# Substitutions in a nanobody against a GIY-YIG nuclease family protein

The target, a GIY-YIG nuclease family protein: MGQSQWYVYLLRGRQRRFYCGITTDLERRVWEHNNDQSRASKCAWACRPLVLVWSTPAESRAEASRIEARIKRLRRPQKQQLVKGELQLKDLTG

The starting nanobody, numbered sequentially along its chain: EVQLVESGGGLVQAGDSLRLSCTASGRTLRGYWVAWFRQAPGKEREFVSVIVGGVGSTDYADSVRGRFSISADSAKNTVYLQMNSLKPEDTAVYYCAVVESGGFAGVRSGKADFHWGQGTQVTVSS

Backbone model:
């Protein structure tokens, strides 16, 4: 209790491109990517508007980073499957 | 350990409005996907609407789009479903559900690990 909760998230932007990241505050991070160029990744900024399409909590920053890395290795159809619930996070980590 | 309590159901006439509430305890809804589903007698439970707590992004089933509106009040840890222009076909038990890991499409398709409330009956007479 009192510890920040980490999340892994996927945003979908223009041309159905995906951006994956981690944060302790989903609302702030989605807002930053769409509204604050200085705090947005250059790739995400170029693909605005960005919509949160998937997220999961993680037990630590390290776990969030591991999940993020695994999701970033997925090809677009697999990211789409994850968003649709056809592919589960547990199936990626094995 | 999250508990969900639905309220606001009842008997109304076609064309009326109702507002359902889903209040969570034991865990904040901020950062979680909160959905409404409904189940009519003899039918499968079907998706109605979803919101991302705190973020405010939403989605709706086609059958309710334009008539129903989902919203959240983070201070009260509560999600609402405003149901306007009710039809007899809307008669069902309405369930609130929350999921930790998921997204709009997964929630919409029912392919997530939901934690369900007990449900509230909505009956729309013709």
């Amino acid at each position: 209790m009192g510890q920040s909760q980490w999340y892994v998230y996927l945003l979908r932007g223009r041309q159905r491109r995906f951006y994956c990241g981690i944060t302790t505050d989903l609302e702030r991070r989605v807002w930053e990517h769409n509204n604050d160029q200085s705090r947005a990744s250059k790739c995400a900024w170029a693909c605005r508007p960005l919509v949160l399409v998937w997220s999961t909590p993680a037990e630590s920053r390290a776990e969030a980073s591991r999940i993020e890395a695994r999701i970033k290795r997925l090809r677009r159809p697999q990211k789409q499957q994850l968003v649709k619930g056809e592919l589960q996070l547990k199936d990626l980590t094995g | 350990e999250v508990q969900l309590v639905e309220s606001g159901g009842g008997l109304v006439q076609a064309g009326d409005s109702l507002r359902l509430s889903c209040t969570a305890s034991g865990r904040t809804l901020r950062g979680y996907w909160v959905a409404w589903f409904r189940q009519a007698p003899g039918k499968e439970r079907e998706f109605v609407s979803v919101i991302v707590g705190g973020v405010g992004s939403t989605d709706y089933a086609d059958s309710v789009r334009g008539r129903f509106s989902i919203s959240a009040d983070s201070a009260k840890n509560t999600v609402y479903l405003q149901m306007n222009s009710l039809k007899p076909e809307d008669t069902a038990v309405y369930y609130c559900a929350v999921v930790e890991s998921g997204g709009f499409a997964g929630v919409r398709s029912g392919k997530a690990d939901f934690h369900w409330g007990q449900g509230t009956q909505v009956t729309v007479s013709s």

Every structure and binding outcome here came from computation, not from measurement.

## Design 1: E100R

The E100R variant's predicted engagement with the target remained about level with that of the current lead, at this point the starting nanobody. In CDR3, E100 had packed against target P57. Arginine kept that contact and added a hydrogen bond to the proline's backbone, but the binder lost contacts elsewhere, including the salt bridge from its R30 to target E27. Gains and losses may have cancelled, and the substitution was not kept.

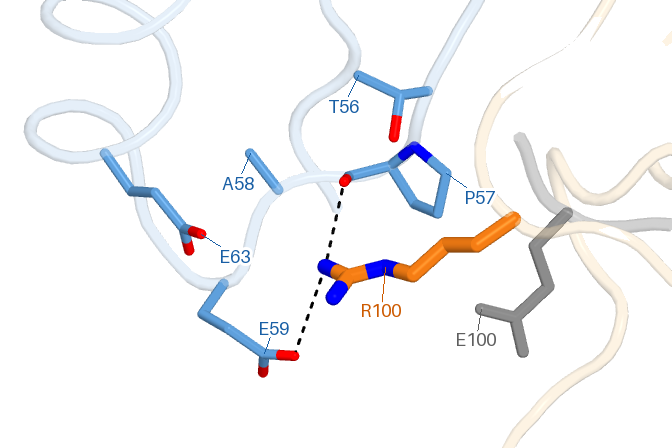
E100R near target T56, P57 and E59, with the old side chain gray, the new one orange and target residues blue. In every panel, a dashed line is a polar contact in that particular model; the text goes by what most predictions agree on, which may be fewer bonds.

## Design 2: Y32F+G103L+G106S+K111R

The binder bearing Y32F+G103L+G106S+K111R was predicted to stick far worse than the current lead, and no reliable bound arrangement emerged. In the lead, Y32 of CDR1 grazed target Y7. In CDR3, G103 lay lightly against target V53, W54 and V83, G106 made a backbone hydrogen bond with target V83, and K111 rested on target G85. Replacing glycines may have crowded or stiffened the loop, though no single substitution could be blamed.

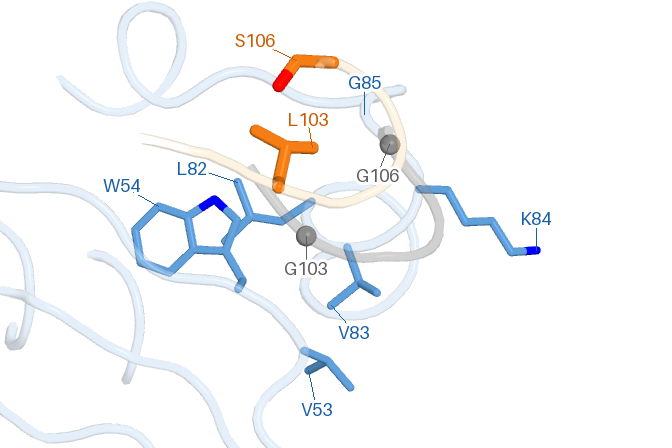
G103L and G106S beside target V53, W54 and L82 through G85.

## Design 3: R30H+G54L+G103N+G106R

As a result of R30H+G54L+G103N+G106R, predicted affinity decreased. Histidine at CDR1 position 30 packed against target E27 in place of the salt bridge, while CDR2 position 54 still only brushed that glutamate. The binder shifted on the target: its N103 met target G85, and its R106 lay against target Q88 without the old backbone bond to V83. Binder W33 and V55 also came off target L52 and L26, respectively. The new contacts apparently did not repay these losses.

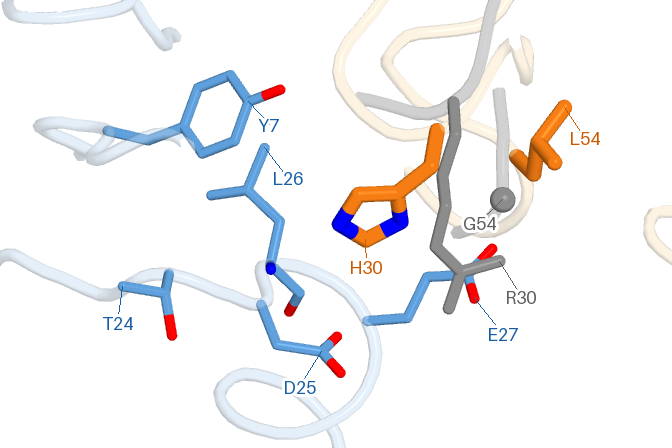
R30H and G54L near target Y7, D25, L26 and E27.

## Design 4: R30S

The R30S variant's engagement with the target likely remained steady in the prediction. Serine gave up the salt bridge to target E27, and the residue instead formed a hydrogen bond through its backbone to target Y7. Salt bridges at a protein surface often contribute little because water competes for both charges, which may have applied here. The starting nanobody remained the lead.

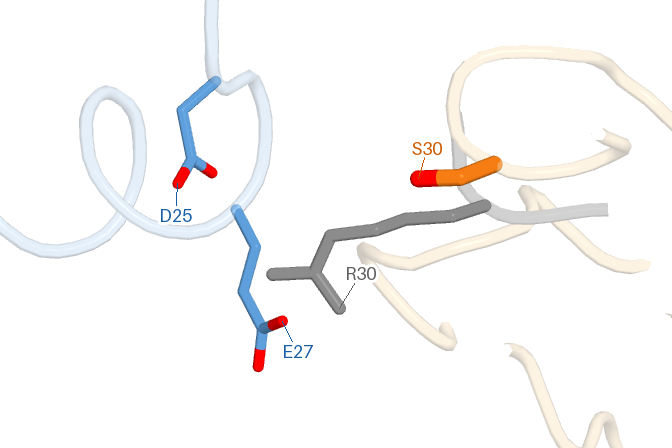
R30S beside target D25 and E27.

## Design 5: S101T

The binder bearing S101T was predicted to stick better than the current lead. S101 of CDR3 had both packed against and hydrogen-bonded to target T56. Threonine preserved these interactions and also reached W54 on the same target strand, while binder K111 gained a salt bridge to target E86. Threonine retains a hydroxyl, adds a methyl group and favors an extended backbone, a plausible fit alongside a strand. This design became the lead.

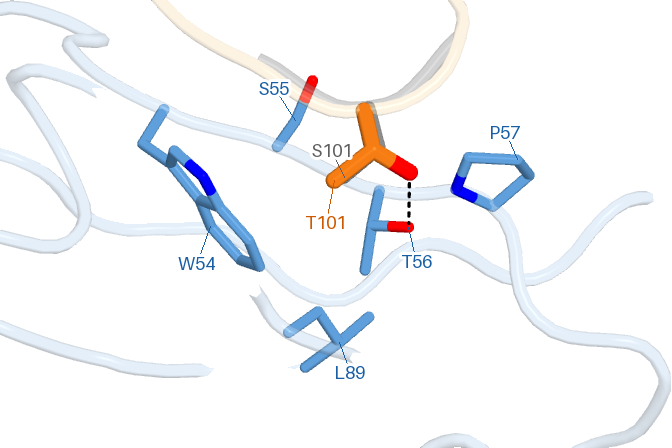
S101T alongside target W54, S55, T56 and P57.

## Design 6: G31E+Y32M+E100I+T101A

With G31E+Y32M+E100I+T101A, predicted affinity fell sharply, and the complex could not be modelled with confidence. In the lead, G31 of CDR1 sat lightly against target Y7, L26 and S55, while binder Y32 and E100 both packed on target P57. Alanine at 101 removed the hydroxyl available to target T56, and glutamate at 31 introduced bulk and charge where there had been no side chain. Either could have mattered, but the effects were not separable.

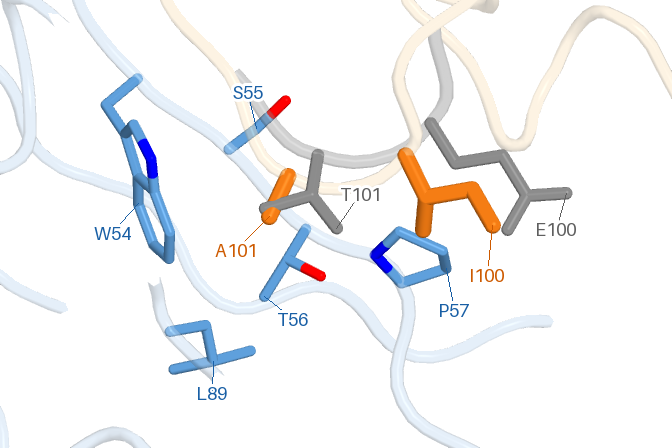
T101A and E100I near target W54 through P57.

## Design 7: G102W

The G102W variant's predicted engagement with the target faded drastically, leaving no trustworthy bound structure. G102 of CDR3 had formed a backbone-to-backbone hydrogen bond with target S55. Such a bond draws the main chains close together, and the large indole ring probably could not be accommodated there. The S101T design stayed the lead.

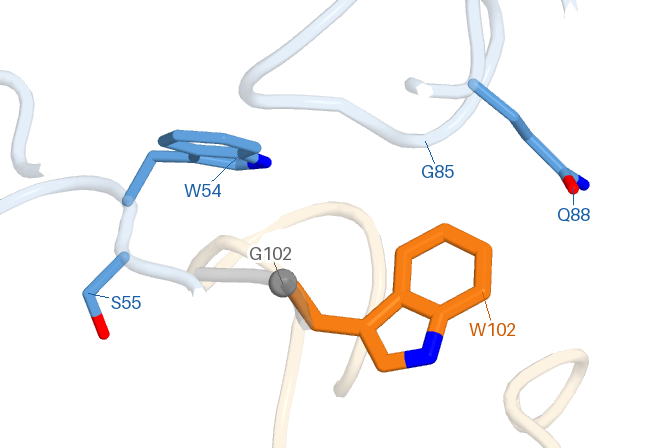
G102W near target W54, S55, G85 and Q88.

## Design 8: V52L+T101S+G106Q+K111S

The binder bearing V52L+T101S+G106Q+K111S was expected to stick worse than the current lead. Leucine at CDR2 position 52 packed on target L52, as valine had. Binder Q106 kept the backbone bond to target V83 and added packing on K84 and G85. However, serine at 101 lost the contact with target W54 and the hydrogen bond to T56, and serine at 111 lost the salt bridge to target E86. Binder Y32, W33 and V55 also shed contacts. Undoing S101T plausibly contributed to the decline.

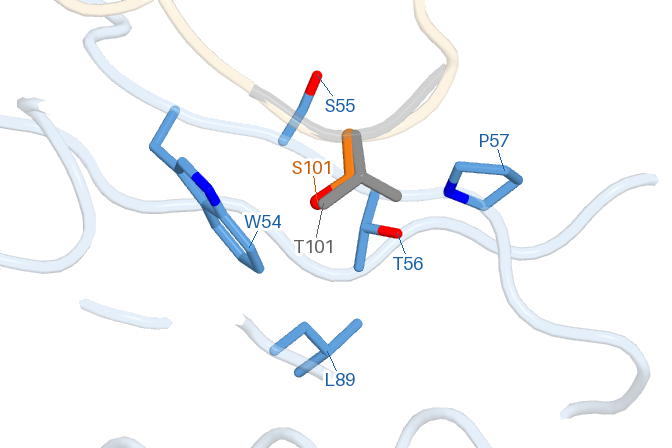
T101S alongside target W54, S55 and T56.

## Design 9: E100F+G103M+A105P+K111H

As a result of E100F+G103M+A105P+K111H, computed affinity decreased greatly, and the binder found no dependable position on the target. All these substitutions lay in CDR3. In the lead, E100 met target P57, G103 skimmed target V53, W54 and V83, A105 packed on the target helix at V83 and K84, and K111 paired with target E86. Proline restricts the backbone, methionine needs more room than glycine, and histidine is mostly uncharged, so several explanations remained open.

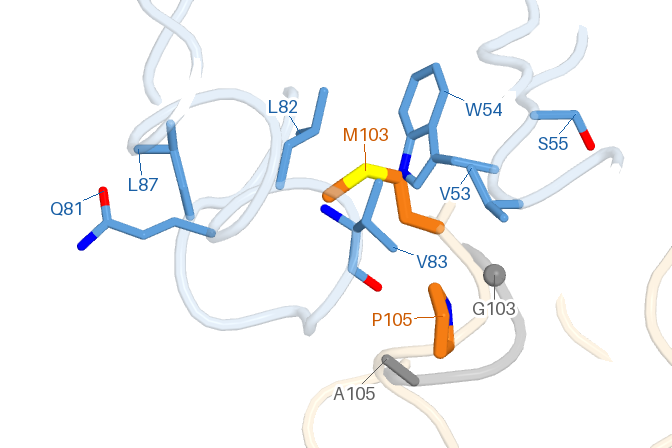
G103M and A105P, laid onto the earlier design's pose, near target V53, W54, L82 and V83.

## Design 10: E100L

The E100L variant's modelled engagement with the target remained about the same. Leucine packed against target P57 just as glutamate had, and binder Y32 picked up a contact with target Y7. Together with E100R, this suggested that the proline ring could be covered by the carbon atoms of acidic, basic or nonpolar side chains alike. The lead did not change.

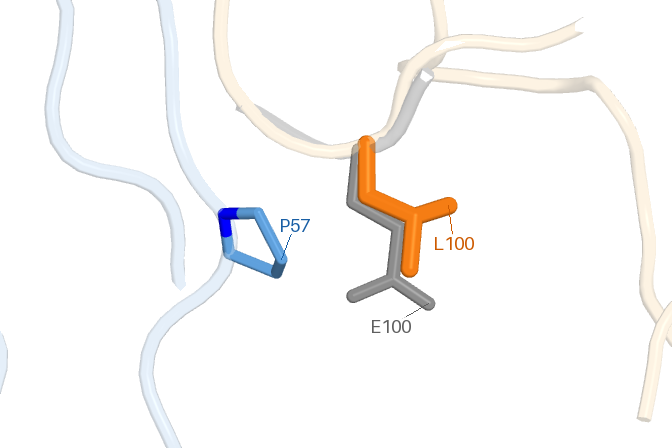
E100L against target P57.

## Design 11: A112V

The binder bearing A112V was predicted to stick better than the current lead. Neither alanine nor valine at this CDR3 position made steady contact with the target. Nearby, however, binder S109 gained a hydrogen bond to the backbone of target K84, and the backbone of binder K111 gained one to target Q88, although binder V55 left target L52. The branched valine may have helped indirectly by settling the loop. The new lead carried S101T+A112V.

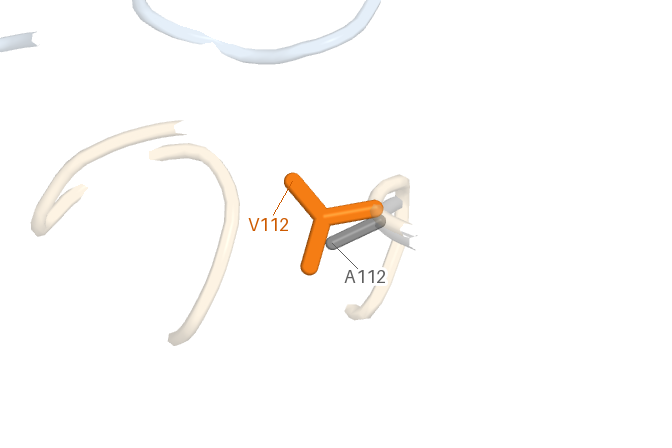
A112V, with no target residue close enough to be drawn.

## Design 12: V99T

With V99T, predicted affinity decreased. This CDR3 position had no steady target contact before or after, and the only change at the interface was that binder V55 regained target L52. The contacts did not explain the result. Threonine resembles valine in shape but is more polar, so an effect within the nanobody was possible. The substitution was not adopted.

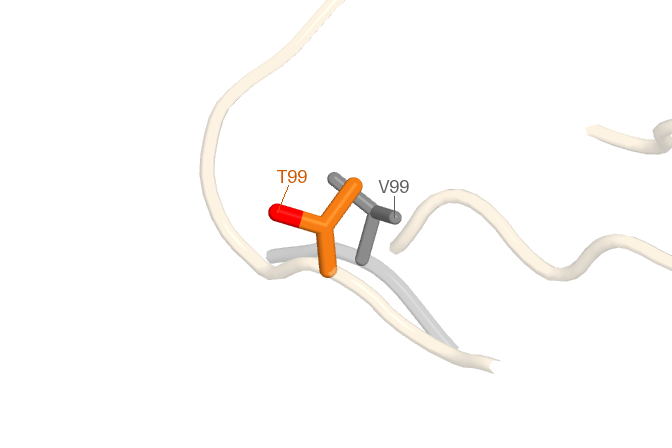
V99T, with no target residue near enough to appear.

## Design 13: R30S

The R30S variant's predicted engagement with the target held steady, this time against the S101T+A112V lead. As before, the salt bridge to target E27 gave way to a hydrogen bond from the binder's backbone to target Y7. The same result on a different background strengthened the inference that this salt bridge was dispensable. The lead retained R30.

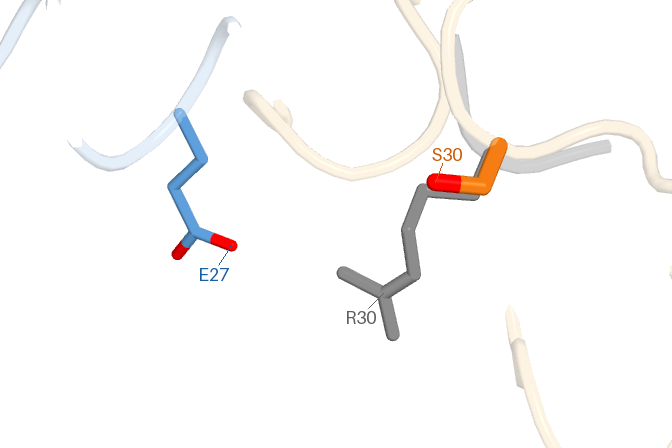
R30S beside target E27.

## Design 14: G106L

The binder bearing G106L was predicted to stick far worse than the current lead. Leucine packed on target G85, but the backbone bond from position 106 to target V83 disappeared. Neighbors in CDR3 also let go: A105 of target V83, S109 of target K84, and K111 of target G85. Binder V52 and V55 gained packing on target L52, apparently too little to compensate. In this background, leucine seemed to disturb how the loop met the end of the target helix.

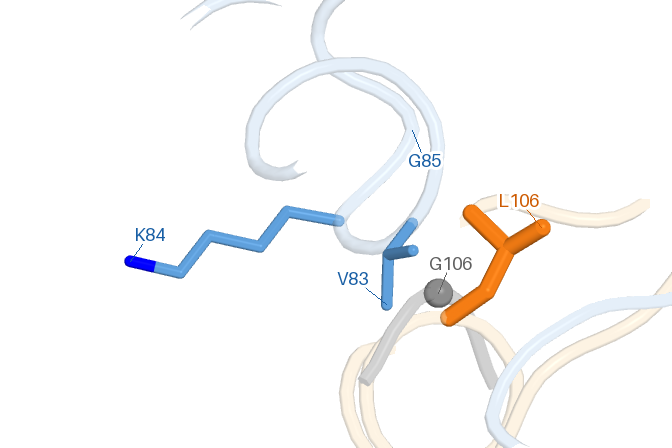
G106L near target V83, K84 and G85.

## Design 15: G53F+V99T+E100L+G106L

As a result of G53F+V99T+E100L+G106L, predicted affinity increased. Binder F53 in CDR2 and T99 in CDR3 made no steady target contact, like the residues they replaced, and L100 continued to pack on target P57. Binder L106 lacked the backbone bond to target V83 and only grazed target W54 and L82 through G85. Binder T101 lost target W54, and the hydrogen bonds from binder S109 and K111 to target K84 and Q88 disappeared.

These contacts did not account for the gain. Taken singly, V99T and G106L had been unfavorable, and E100L had been neutral on an earlier lead. F53 might have changed how the loops supported one another, but it was never tried alone, so the credit belonged to the combination. The whole set joined S101T+A112V in the new lead.

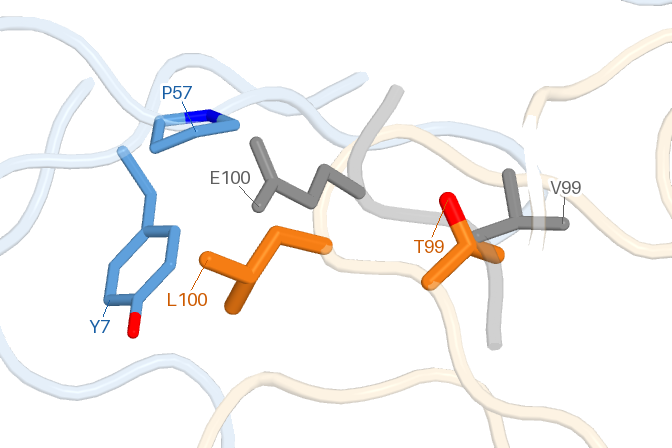
E100L and V99T, with target Y7 and P57.

## Design 16: T101I

The T101I variant's predicted engagement with the target faded. Isoleucine is branched like threonine but has no hydroxyl. It lost both the hydrogen bond and the packing with target T56 and lay against P57 instead, while binder V55 gained a contact with target V30. Read alongside S101T, this suggested that position 101 benefited from a hydroxyl and a small branch together. The lead kept T101.

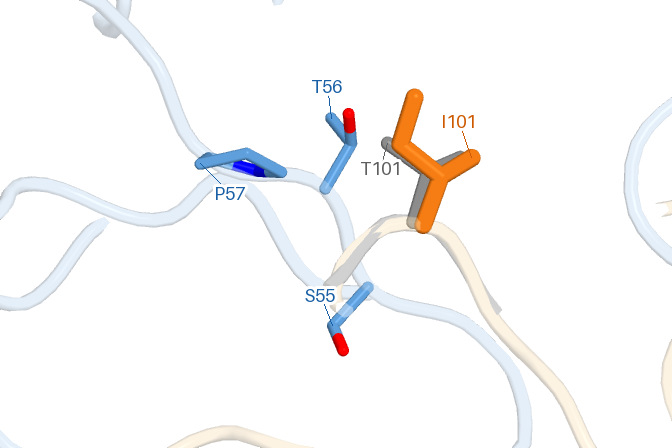
T101I near target S55, T56 and P57.

## Design 17: F104P

The binder bearing F104P was expected to stick worse than the current lead. F104 of CDR3 had only brushed target V51, L52 and V53. Proline packed on V53, but binder W33 lost its own contact with that residue. Binder V55 gained target L52, and binder L106 gained target K84 and G85, yet the added contacts brought no benefit. Proline may have constrained the loop unfavorably, or the aromatic ring may have supported its shape. F104 was retained.

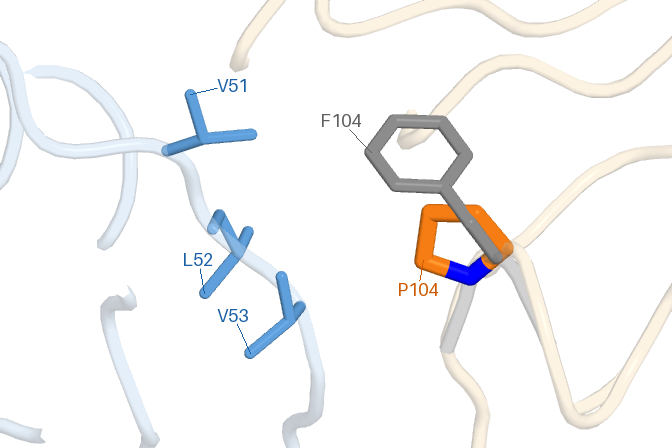
F104P beside target V51, L52 and V53.

## Design 18: G102V

With G102V, predicted affinity dropped steeply. The backbone bond to target S55 survived, but binder A105 came off target V83 and binder K111 came off target G85. New packing of binder V55 on target L52 and binder L106 on target G85 did not appear to make up for this. Since both valine and tryptophan fared badly at 102, the position probably needed glycine's small size or backbone freedom. The lead was unchanged.

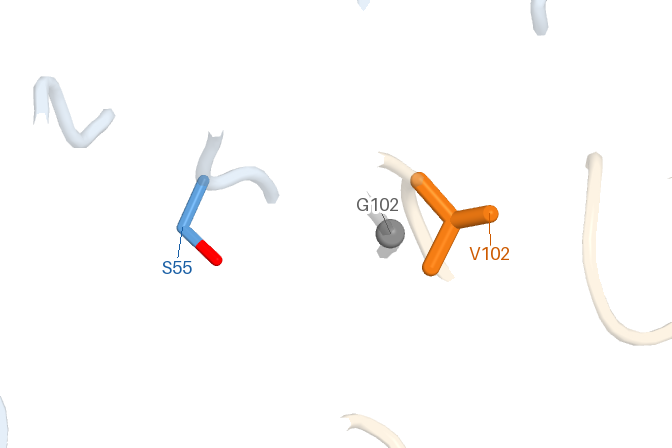
G102V beside target S55.

## The best design overall

Design 15 finished as the best, carrying G53F+V99T+E100L+S101T+G106L+A112V relative to the starting nanobody. It was predicted to bind far better than the start, and its interface was modelled with confidence.

Its sequence: EVQLVESGGGLVQAGDSLRLSCTASGRTLRGYWVAWFRQAPGKEREFVSVIVFGVGSTDYADSVRGRFSISADSAKNTVYLQMNSLKPEDTAVYYCAVTLTGGFALVRSGKVDFHWGQGTQVTVSS

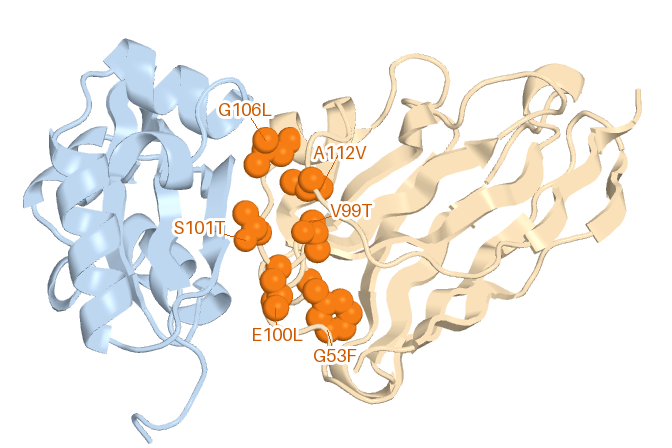
The whole final complex, with the target pale blue, the binder pale orange and side chains that differ from the start as orange spheres.

## What the predictions favored against this target

The central site was the target strand from L52 to P57. Binder W33 packed across L52, V53 and W54 and hydrogen-bonded to S55, although it was never varied. The predictions favored glycine at binder 102, paired with the backbone of target S55, and threonine at 101, hydrogen-bonded to target T56. Position 100 covered target P57 about equally well with glutamate, arginine or leucine.

On one flank, binder A105 packed on target V83 and K84, and binder K111 on target G85. Losing the contact between A105 and V83 often accompanied weaker predicted binding. On the other flank, binder V55 rested on target L26 and E27. Binder R30 ended up paired with target D25 rather than E27, but serine had served about as well in earlier leads.

The predictions argued against adding a side chain at binder 102, removing the hydroxyl at 101 or placing proline at 104. Every design that replaced G103 also fared poorly, though always with other substitutions present. Away from direct contact, valine was favored over alanine at 112. T99 and L106 were favored only in the combination that included F53 and L100, so the predictions supported carrying that set together.